Side-chain swaps in an antibody Fv against a head decoration protein

The target is a head decoration protein from Actinomycetes.

Target sequence: MTDIGVYETQFQSENLAWDLSSPGVPFTDGGTLDVSLFTQAQHFAKGYIPAGTVLGKKTSTGLLGPYLNTASDGRETAVGILRASVHVIQPNGTQKAKVGCALLKAFAVISVSKLPFTSATAAAGGYIDTAGQADLPTIFFAA

Starting Fv, numbered sequentially along each chain: VH: QVQLQESGPGLVAPSQSLSITCTVSGFSLTKAVINWVRQPPGKGLEWLGMILTDGDTYYNSALKSRLSISKDNSKSQVFLKMNSLHTDDTARYYCAREYQRSFDYWGQGTTVTVSS VL: DIVLTQSPASLSASVGETVTITCRASGNIYKLLAWYQQKQGKSPQLLVYYADNLADGVPSRFSGSGSGTQYSLKINSLQPDDFGSYYCQHHYKEPYTFGGGTKLEIK

The predicted pose of the binder on its target:
């Protein structure tokens, strides 16, 4: 008999309270984060970029960084929401340059108030605003 | 300022194909999701399908074998094609923009009559 | 496919009355339900999204409610402009089906 309590504790270490979607309904896709586009103090102070980070795509590389409406490199258009937290600091203390990820692209229901970032906590991006919501028309953003 | 307008053939013979163009203005198709809906005379609304921002399409399963949706982002146009027409395909056809899981702007619709 | 059952199919009411239209889903749609108004000869117009959010410009006498499989549209103090047809639609998963409609007529 598997230990259901241990299994649930492992899932509870991921903060997924922002994801109100029915299981299996949202469309997810794969991508690659360019960690150099993120700020350690704002985005991965604990060594990982948290699930719920809003992502934009840098057009010159096709790599993902934080969505920021005032960007000019392609990240001004939201393309999805990071589905699971991604560790970017290795055990020896070095930062990974690129990391594979999964993102929610469509048919999701998202609690805005429970997302990991705001403009106050992450001025360099990764939070949602009205313009970013408009970029993701098949995602519903609930208060 | 947001506007959608359908144009289609009006009268079409059975077994032939229907092509309808939805021309949009006031927003970019690269950032929009467009849905197609039809309404037979005196009847309710029927969802036909959709095209996402990246061009992926989804269709009503009852009609999937006969439907094709495509778009040209540079011309601000979305296309609906339906093959093997029946008289039951007589309807007013609409395109609509999806935002926040609802259709916030609709075209005026174009009537297609399938008759011999 | 999710089936939406709208009731009543038609309804007669007087100006100033309050009416309620219901929409029942064949399965949980998690509040992903919209309401549309269609006046004769016109395109549908969005009234309510996510079960209970009013679309921009919609008078506050309209309200939506519900969760799970049961949803309602309420129209307080009917005005002459409110007569027409009303449709619910879900956006849970494709196909995004509509209810059969409710025709609201002046008594």
């Amino acid at each position: 008999m598997t230990d259901i309590g241990v299994y649930e504790t492992q899932f509870q270490s991921e903060n997924l309270a922002w994801d109100l979607s029915s299981p299996g309904v949202p469309f997810t896709d794969g991508g690659t984060l360019d960690v150099s586009l993120f700020t350690q103090a704002q985005h991965f102070a604990k060594g990982y970029i948290p699930a719920g980070t809003v992502l934009g795509k840098k057009t010159s590389t096709g790599l993902l960084g934080p969505y920021l409406n005032t960007a000019s490199d392609g990240r001004e258009t939201a393309v999805g929401i990071l589905r699971a937290s991604v560790h970017v600091i290795q055990p020896n203390g070095t930062q990974k340059a690129k990391v594979g990820c999964a993102l929610l692209k469509a048919f999701a229901v998202i609690s805005v108030s429970k997302l990991p970032f705001t403009s106050a906590t992450a001025a360099a991006g990764g939070y949602i605003d009205t313009a970013g919501q408009a970029d993701l028309p098949t995602i519903f953003f609930a208060a | 300022q947001v506007q959608l307008q359908e144009s289609g053939p009006g009268l079409v013979a059975p077994s032939q194909s229907l092509s309808i163009t939805c021309t949009v203005s006031g927003f970019s198709l690269t950032k929009a999701v467009i849905n197609w809906v039809r309404q037979p005379p005196g009847k309710g609304l029927e969802w036909l399908g959709m095209i996402l921002t990246d061009g992926d399409t989804y269709y009503n399963s009852a009609l999937k074998s006969r439907l094709s949706i495509s778009k040209d982002n540079s011309k601000s146009q979305v296309f609906l094609k339906m093959n093997s027409l029946h008289t039951d395909d007589t309807a007013r056809y609409y395109c609509a923009r999806e935002y926040q899981r609802s259709f916030d702007y609709w075209g005026q619709g174009t009537t297609v009559t399938v008759s011999s | 496919d999710i089936v939406l059952t709208q009731s009543p199919a038609s309804l007669s009411a007087s100006v100033g009355e309050t009416v309620t239209i219901t929409c029942r889903a064949s399965g949980n749609i998690y509040k992903l339900l919209a309401w549309y108004q269609q006046k004769q000869g016109k395109s549908p117009q969005l009234l309510v999204y996510y079960a209970d959010n009013l679309a921009d410009g919609v008078p506050s006498r309209f309200s939506g409610s519900g969760s799970g499989t049961q949803y309602s549209l309420k129209i307080n103090s009917l005005q002459p402009d409110d007569f027409g047809s009303y449709y619910c639609q879900h956006h849970y998963k494709e196909p995004y089906t509509f209810g059969g409609g409710t025709k609201l007529e002046i008594k």

All structures and outcomes here are computed predictions rather than measurements, and real binding may differ.

Light-chain Y96 only grazes the target's F107. Does Y96S make this binder stickier? No, it is predicted to be less sticky, and the variant cannot be placed on the target with confidence. So faint a contact hardly explains the loss, though the ring may help support the neighboring loops.

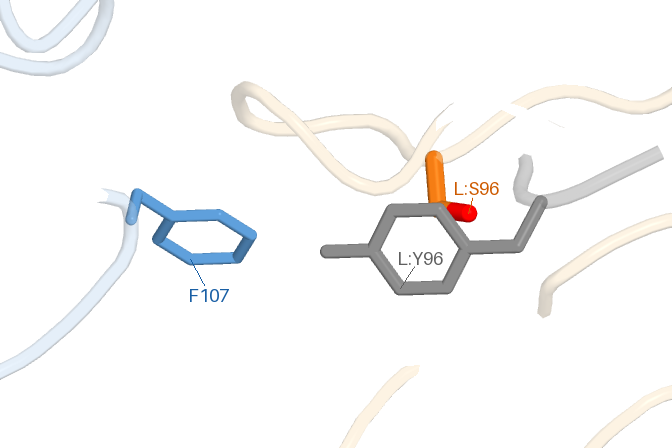
Light-chain Y96S beside target F107, with the old side chain in gray, the new one in orange and the target in blue. The close-ups each come from a single predicted structure, whose polar contacts are dashed; the text follows the consensus of the predictions, so the two can differ.

Heavy-chain L52 rests against target F107, and heavy-chain D54 forms a salt bridge with target K105. What do L52I and D54L together do to affinity? They lower predicted affinity sharply, leaving no reliable binding position. Leucine cannot pair with lysine's charge, and isoleucine branches closer to the backbone than leucine does, so either swap could be responsible.

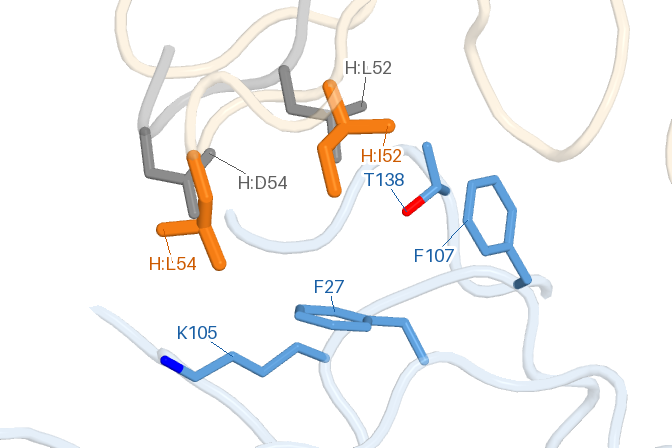
Heavy-chain L52I and D54L near target F27, K105, F107 and T138.

Light-chain Y30 leans on S22, in a target loop. How does Y30R change affinity? It probably lowers it, according to the prediction, and the docking becomes uncertain. A flexible, charged chain may be a poor substitute for a flat ring here.

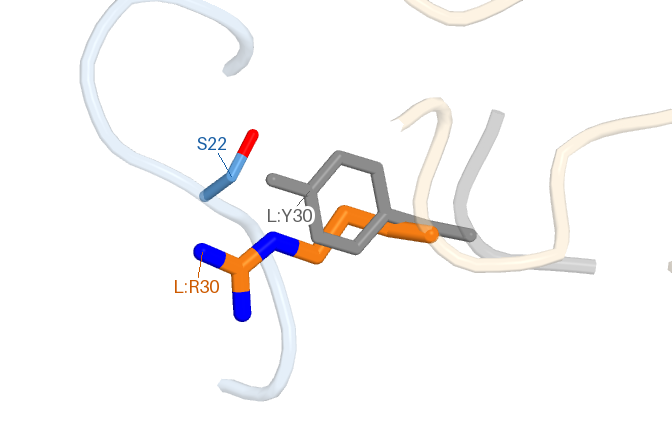
Light-chain Y30R beside target S22.

Light-chain Y92 lies against target V25 and shares target S22 with light-chain Y30. Does combining Y30W with Y92W improve binding, or is it a liability? It is a serious predicted liability, with no trustworthy arrangement of the complex. One or both larger rings may crowd this patch. The starting design remains the current lead.

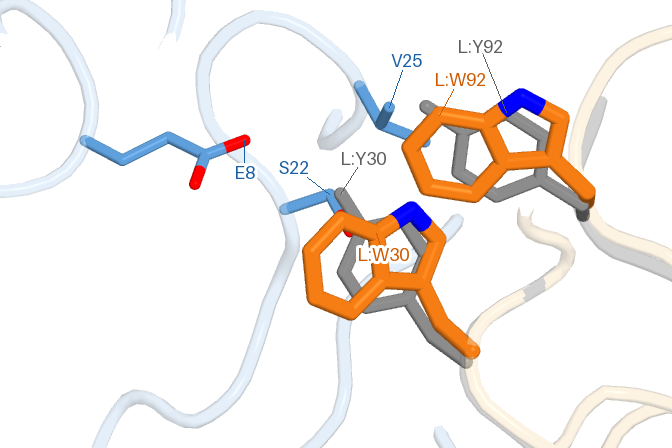
Light-chain Y30W and Y92W near target E8, S22 and V25.

Return to heavy-chain D54 and its salt bridge with target K105. Does D54E reduce affinity? No, computed affinity seems to increase, and this variant becomes the current lead. Glutamate keeps the bridge, and its extra methylene may let the charges meet more comfortably. Elsewhere, light-chain K93 picks up target V25, while heavy-chain R101 loses touch with target I139.

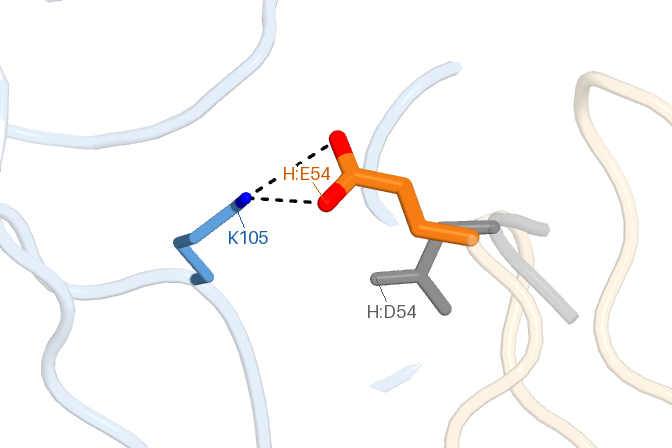
Heavy-chain D54E beside target K105.

Heavy-chain Y58 touches target F107, and light-chain L32 touches target V109. Do Y58H and L32F cost us anything? Yes, much predicted binding is lost, and the binder's position is left in doubt. Histidine may be too polar for the target's phenyl ring, or phenylalanine too bulky beside its valine, but this variant cannot separate the two.

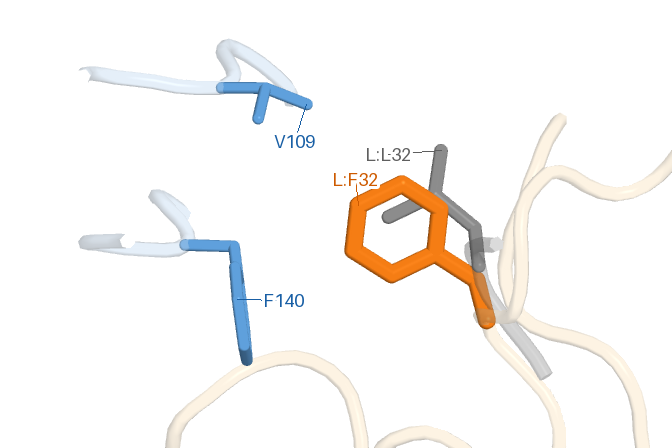
Light-chain L32F near target V109 and F140.

The ring of light-chain Y92 spans target S22 and V25. Does Y92L make the binder stickier? No, it is modelled as less sticky than the current lead. Leucine holds V25 but lets go of S22, suggesting that a ring covers this patch better. Light-chain K93 also leaves target V25, although heavy-chain R101 gains a hydrogen bond to the backbone of target F107.

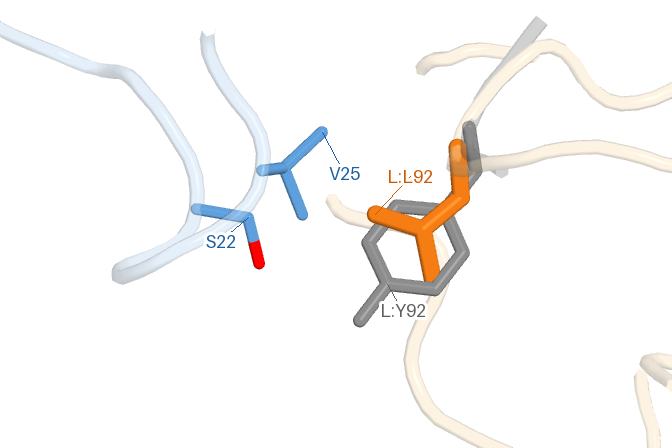
Light-chain Y92L beside target S22 and V25.

Heavy-chain Y99 sits against the target's helical A134 and nearby P137, while light-chain Y92 covers target S22 and V25. What do Y99F and Y92F do to affinity? They raise it in the prediction, and both join heavy-chain D54E in the current lead. Each ring keeps its partners, so the contacts alone do not explain the gain. Shedding a hydroxyl may suit these largely nonpolar patches, but neither swap can claim the credit individually.

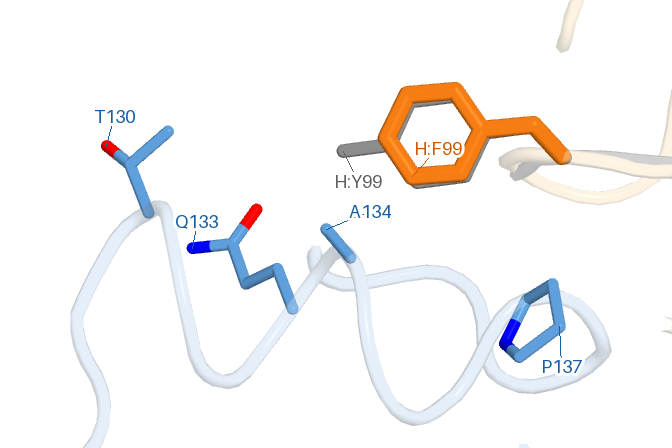
Heavy-chain Y99F near target T130, Q133, A134 and P137.

Heavy-chain F99 now covers target A134 and P137, and light-chain L32 still meets target V109. How do F99I and L32V change affinity? They probably lower it greatly, by the prediction, which finds no convincing fit. Both replacements are smaller and branch near the backbone, so either might fall short of its partners.

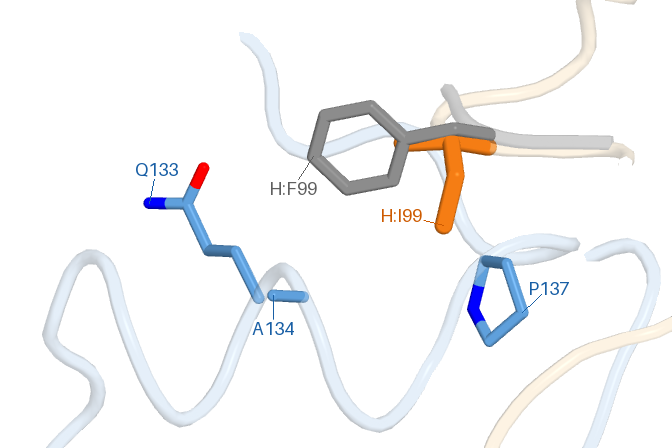
Heavy-chain F99I, laid onto the earlier design's pose, near target Q133, A134 and P137.

Light-chain E94 has no consistent partner on the target. Does E94L improve binding, or is it a liability? It is a large computed liability. Leucine does reach target F107, but heavy-chain L52 and Y58 both lose that ring, and heavy-chain Q100 loses target F140. Heavy-chain Y58 moves to target F27, and heavy-chain R101 gains contact with target I139 and a hydrogen bond to the backbone of target T138. The new leucine may displace better packing than it supplies.

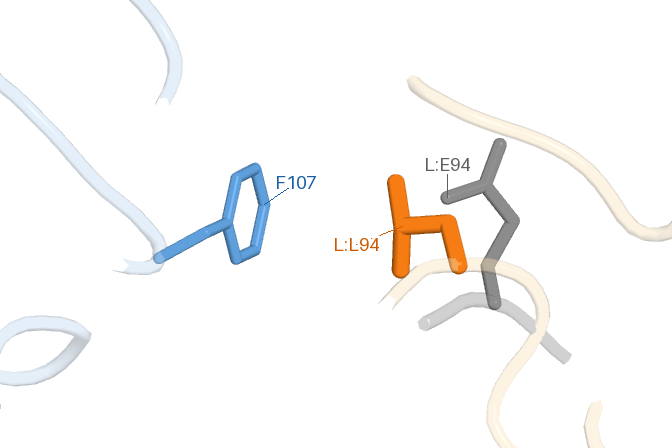
Light-chain E94L beside target F107.

In the current lead, heavy-chain Y58 still rests on target F107. Does Y58F reduce affinity? No, predicted affinity seems to increase, and the swap is carried forward. Phenylalanine touches both F107 and F27 of the target. Heavy-chain L52 also reaches F27, and heavy-chain E54 adds a salt bridge with target K57. Losing the hydroxyl plausibly lets this loop settle more closely against the two target rings.

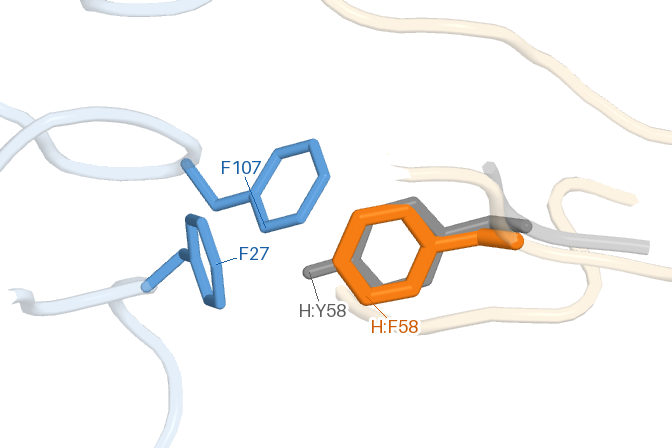
Heavy-chain Y58F beside target F27 and F107.

Heavy-chain R101 lies along target F107 and T138, and light-chain F92 spans target S22 and V25. Do R101F and F92Y cost us anything? Yes, a great deal of modelled binding is lost. The new phenylalanine touches target F107, A108, V109 and F140 but not T138, and the tyrosine keeps only V25. Light-chain Y30 and N53 gain target S22 and F140, respectively. However, heavy-chain V33 and T53 leave target P137, and the bridge to target K57 breaks. The binder may have shifted at the expense of its heavy-chain contacts.

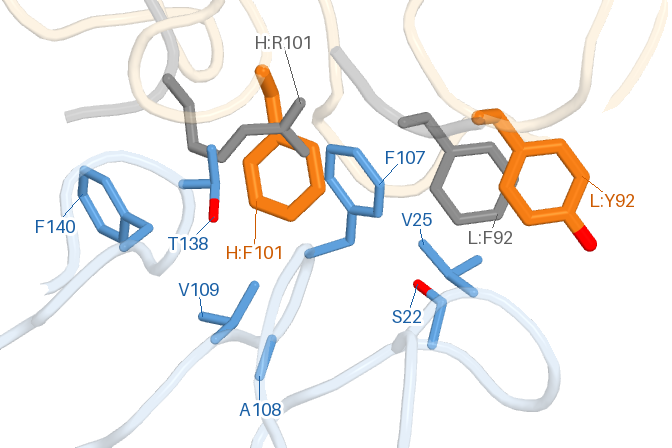
Heavy-chain R101F and light-chain F92Y with target S22, V25, F107, V109, T138 and F140.

Now take light-chain F92 alone, with its hold on target S22 and V25. Does F92T make the binder stickier? No, it is expected to be far less sticky. Threonine only brushes those residues, although light-chain Y30 regains S22. As with leucine here, the likely shortfall is the reach and breadth of a ring.

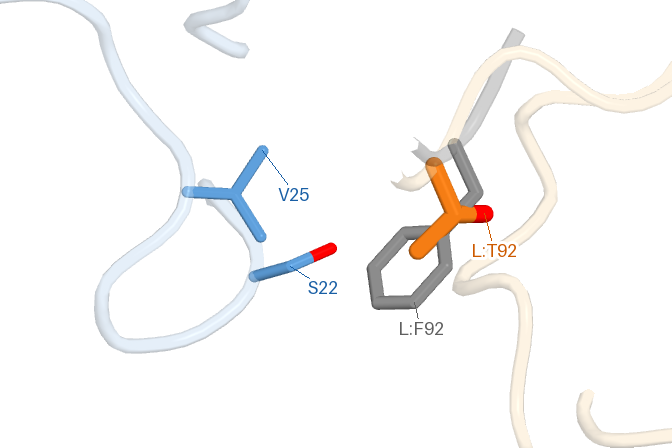
Light-chain F92T beside target S22 and V25.

Consider heavy-chain R101 by itself, against target F107 and T138. What does R101D do to affinity? It lowers computed affinity steeply, and no dependable complex emerges. Aspartate both shortens the side chain and reverses its charge, and either change could matter.

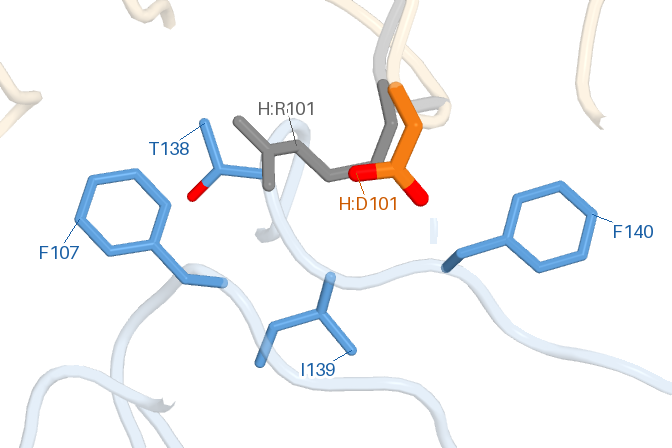
Heavy-chain R101D, laid onto the earlier design's pose, near target F107, T138, I139 and F140.

Heavy-chain V33 nestles against target P137 and T138, while heavy-chain R101 meets target T138 and F107. How do V33R and R101K change affinity? They probably lower it by a wide margin in the prediction, and the binding position is unresolved. Arginine may overfill the valine's space, or lysine may keep the charge at heavy-chain 101 without supplying the shape.

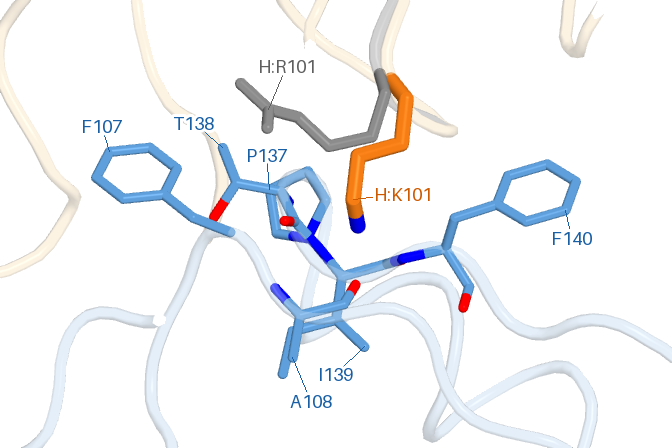
Heavy-chain R101K, laid onto the earlier design's pose, near target F107, P137, T138 and F140.

Heavy-chain L52 contacts target F27 and F107, and light-chain Y50 contacts target V109 and F140. Does pairing L52W with Y50W improve binding, or is it a liability? It is a major predicted liability, and the variant finds no clear seat on the target. One or both sites may lack room for tryptophan.

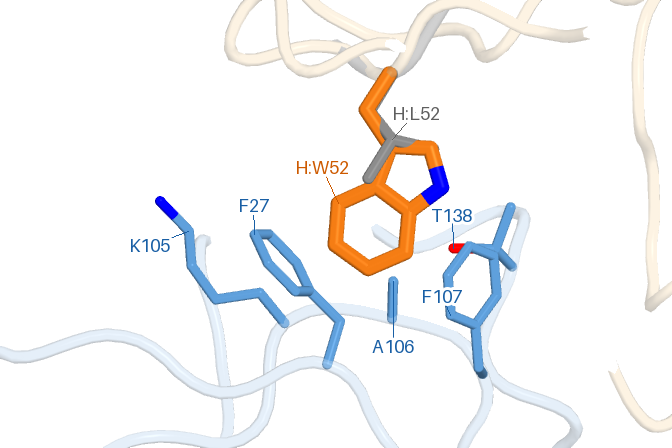
Heavy-chain L52W, laid onto the earlier design's pose, near target F27, K105 and F107.

The best design overall carries heavy-chain D54E, Y58F and Y99F together with light-chain Y92F. It is predicted to bind far better than the start, and its interface is modelled with confidence.

Final Fv: VH: QVQLQESGPGLVAPSQSLSITCTVSGFSLTKAVINWVRQPPGKGLEWLGMILTEGDTFYNSALKSRLSISKDNSKSQVFLKMNSLHTDDTARYYCAREFQRSFDYWGQGTTVTVSS VL: DIVLTQSPASLSASVGETVTITCRASGNIYKLLAWYQQKQGKSPQLLVYYADNLADGVPSRFSGSGSGTQYSLKINSLQPDDFGSYYCQHHFKEPYTFGGGTKLEIK

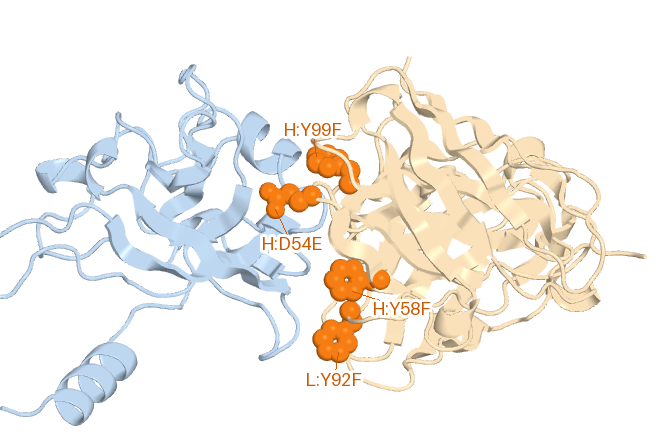
The whole final complex, with the target in pale blue, the binder in pale orange and the side chains that differ from the start as orange spheres.

So what does this target want from a binder? The predictions favor nonpolar cover for target F27 and F107, supplied by heavy-chain L52 and F58, with heavy-chain M50 also on F107. Beside that patch they favor an acid at heavy-chain 54, where glutamate can reach target K57 and K105. The target's stretch from A134 to F140 is held by heavy-chain V33, F99 and R101, a backbone hydrogen bond from heavy-chain Q100, and light-chain Y49 and Y50. Target S22 and V25 are best served by a ring at light-chain 92, and phenylalanines there and at heavy-chain 99 are favored as a pair.

The predictions also favor keeping arginine at heavy-chain 101 and tyrosine at light-chain 30 and 96. They disfavor smaller side chains at light-chain 92, leucine at light-chain 94 and both tryptophan pairs tried. Every predicted gain comes from a small adjustment, adding a methylene or removing hydroxyls, while new contacts that come at the expense of established ones fare badly.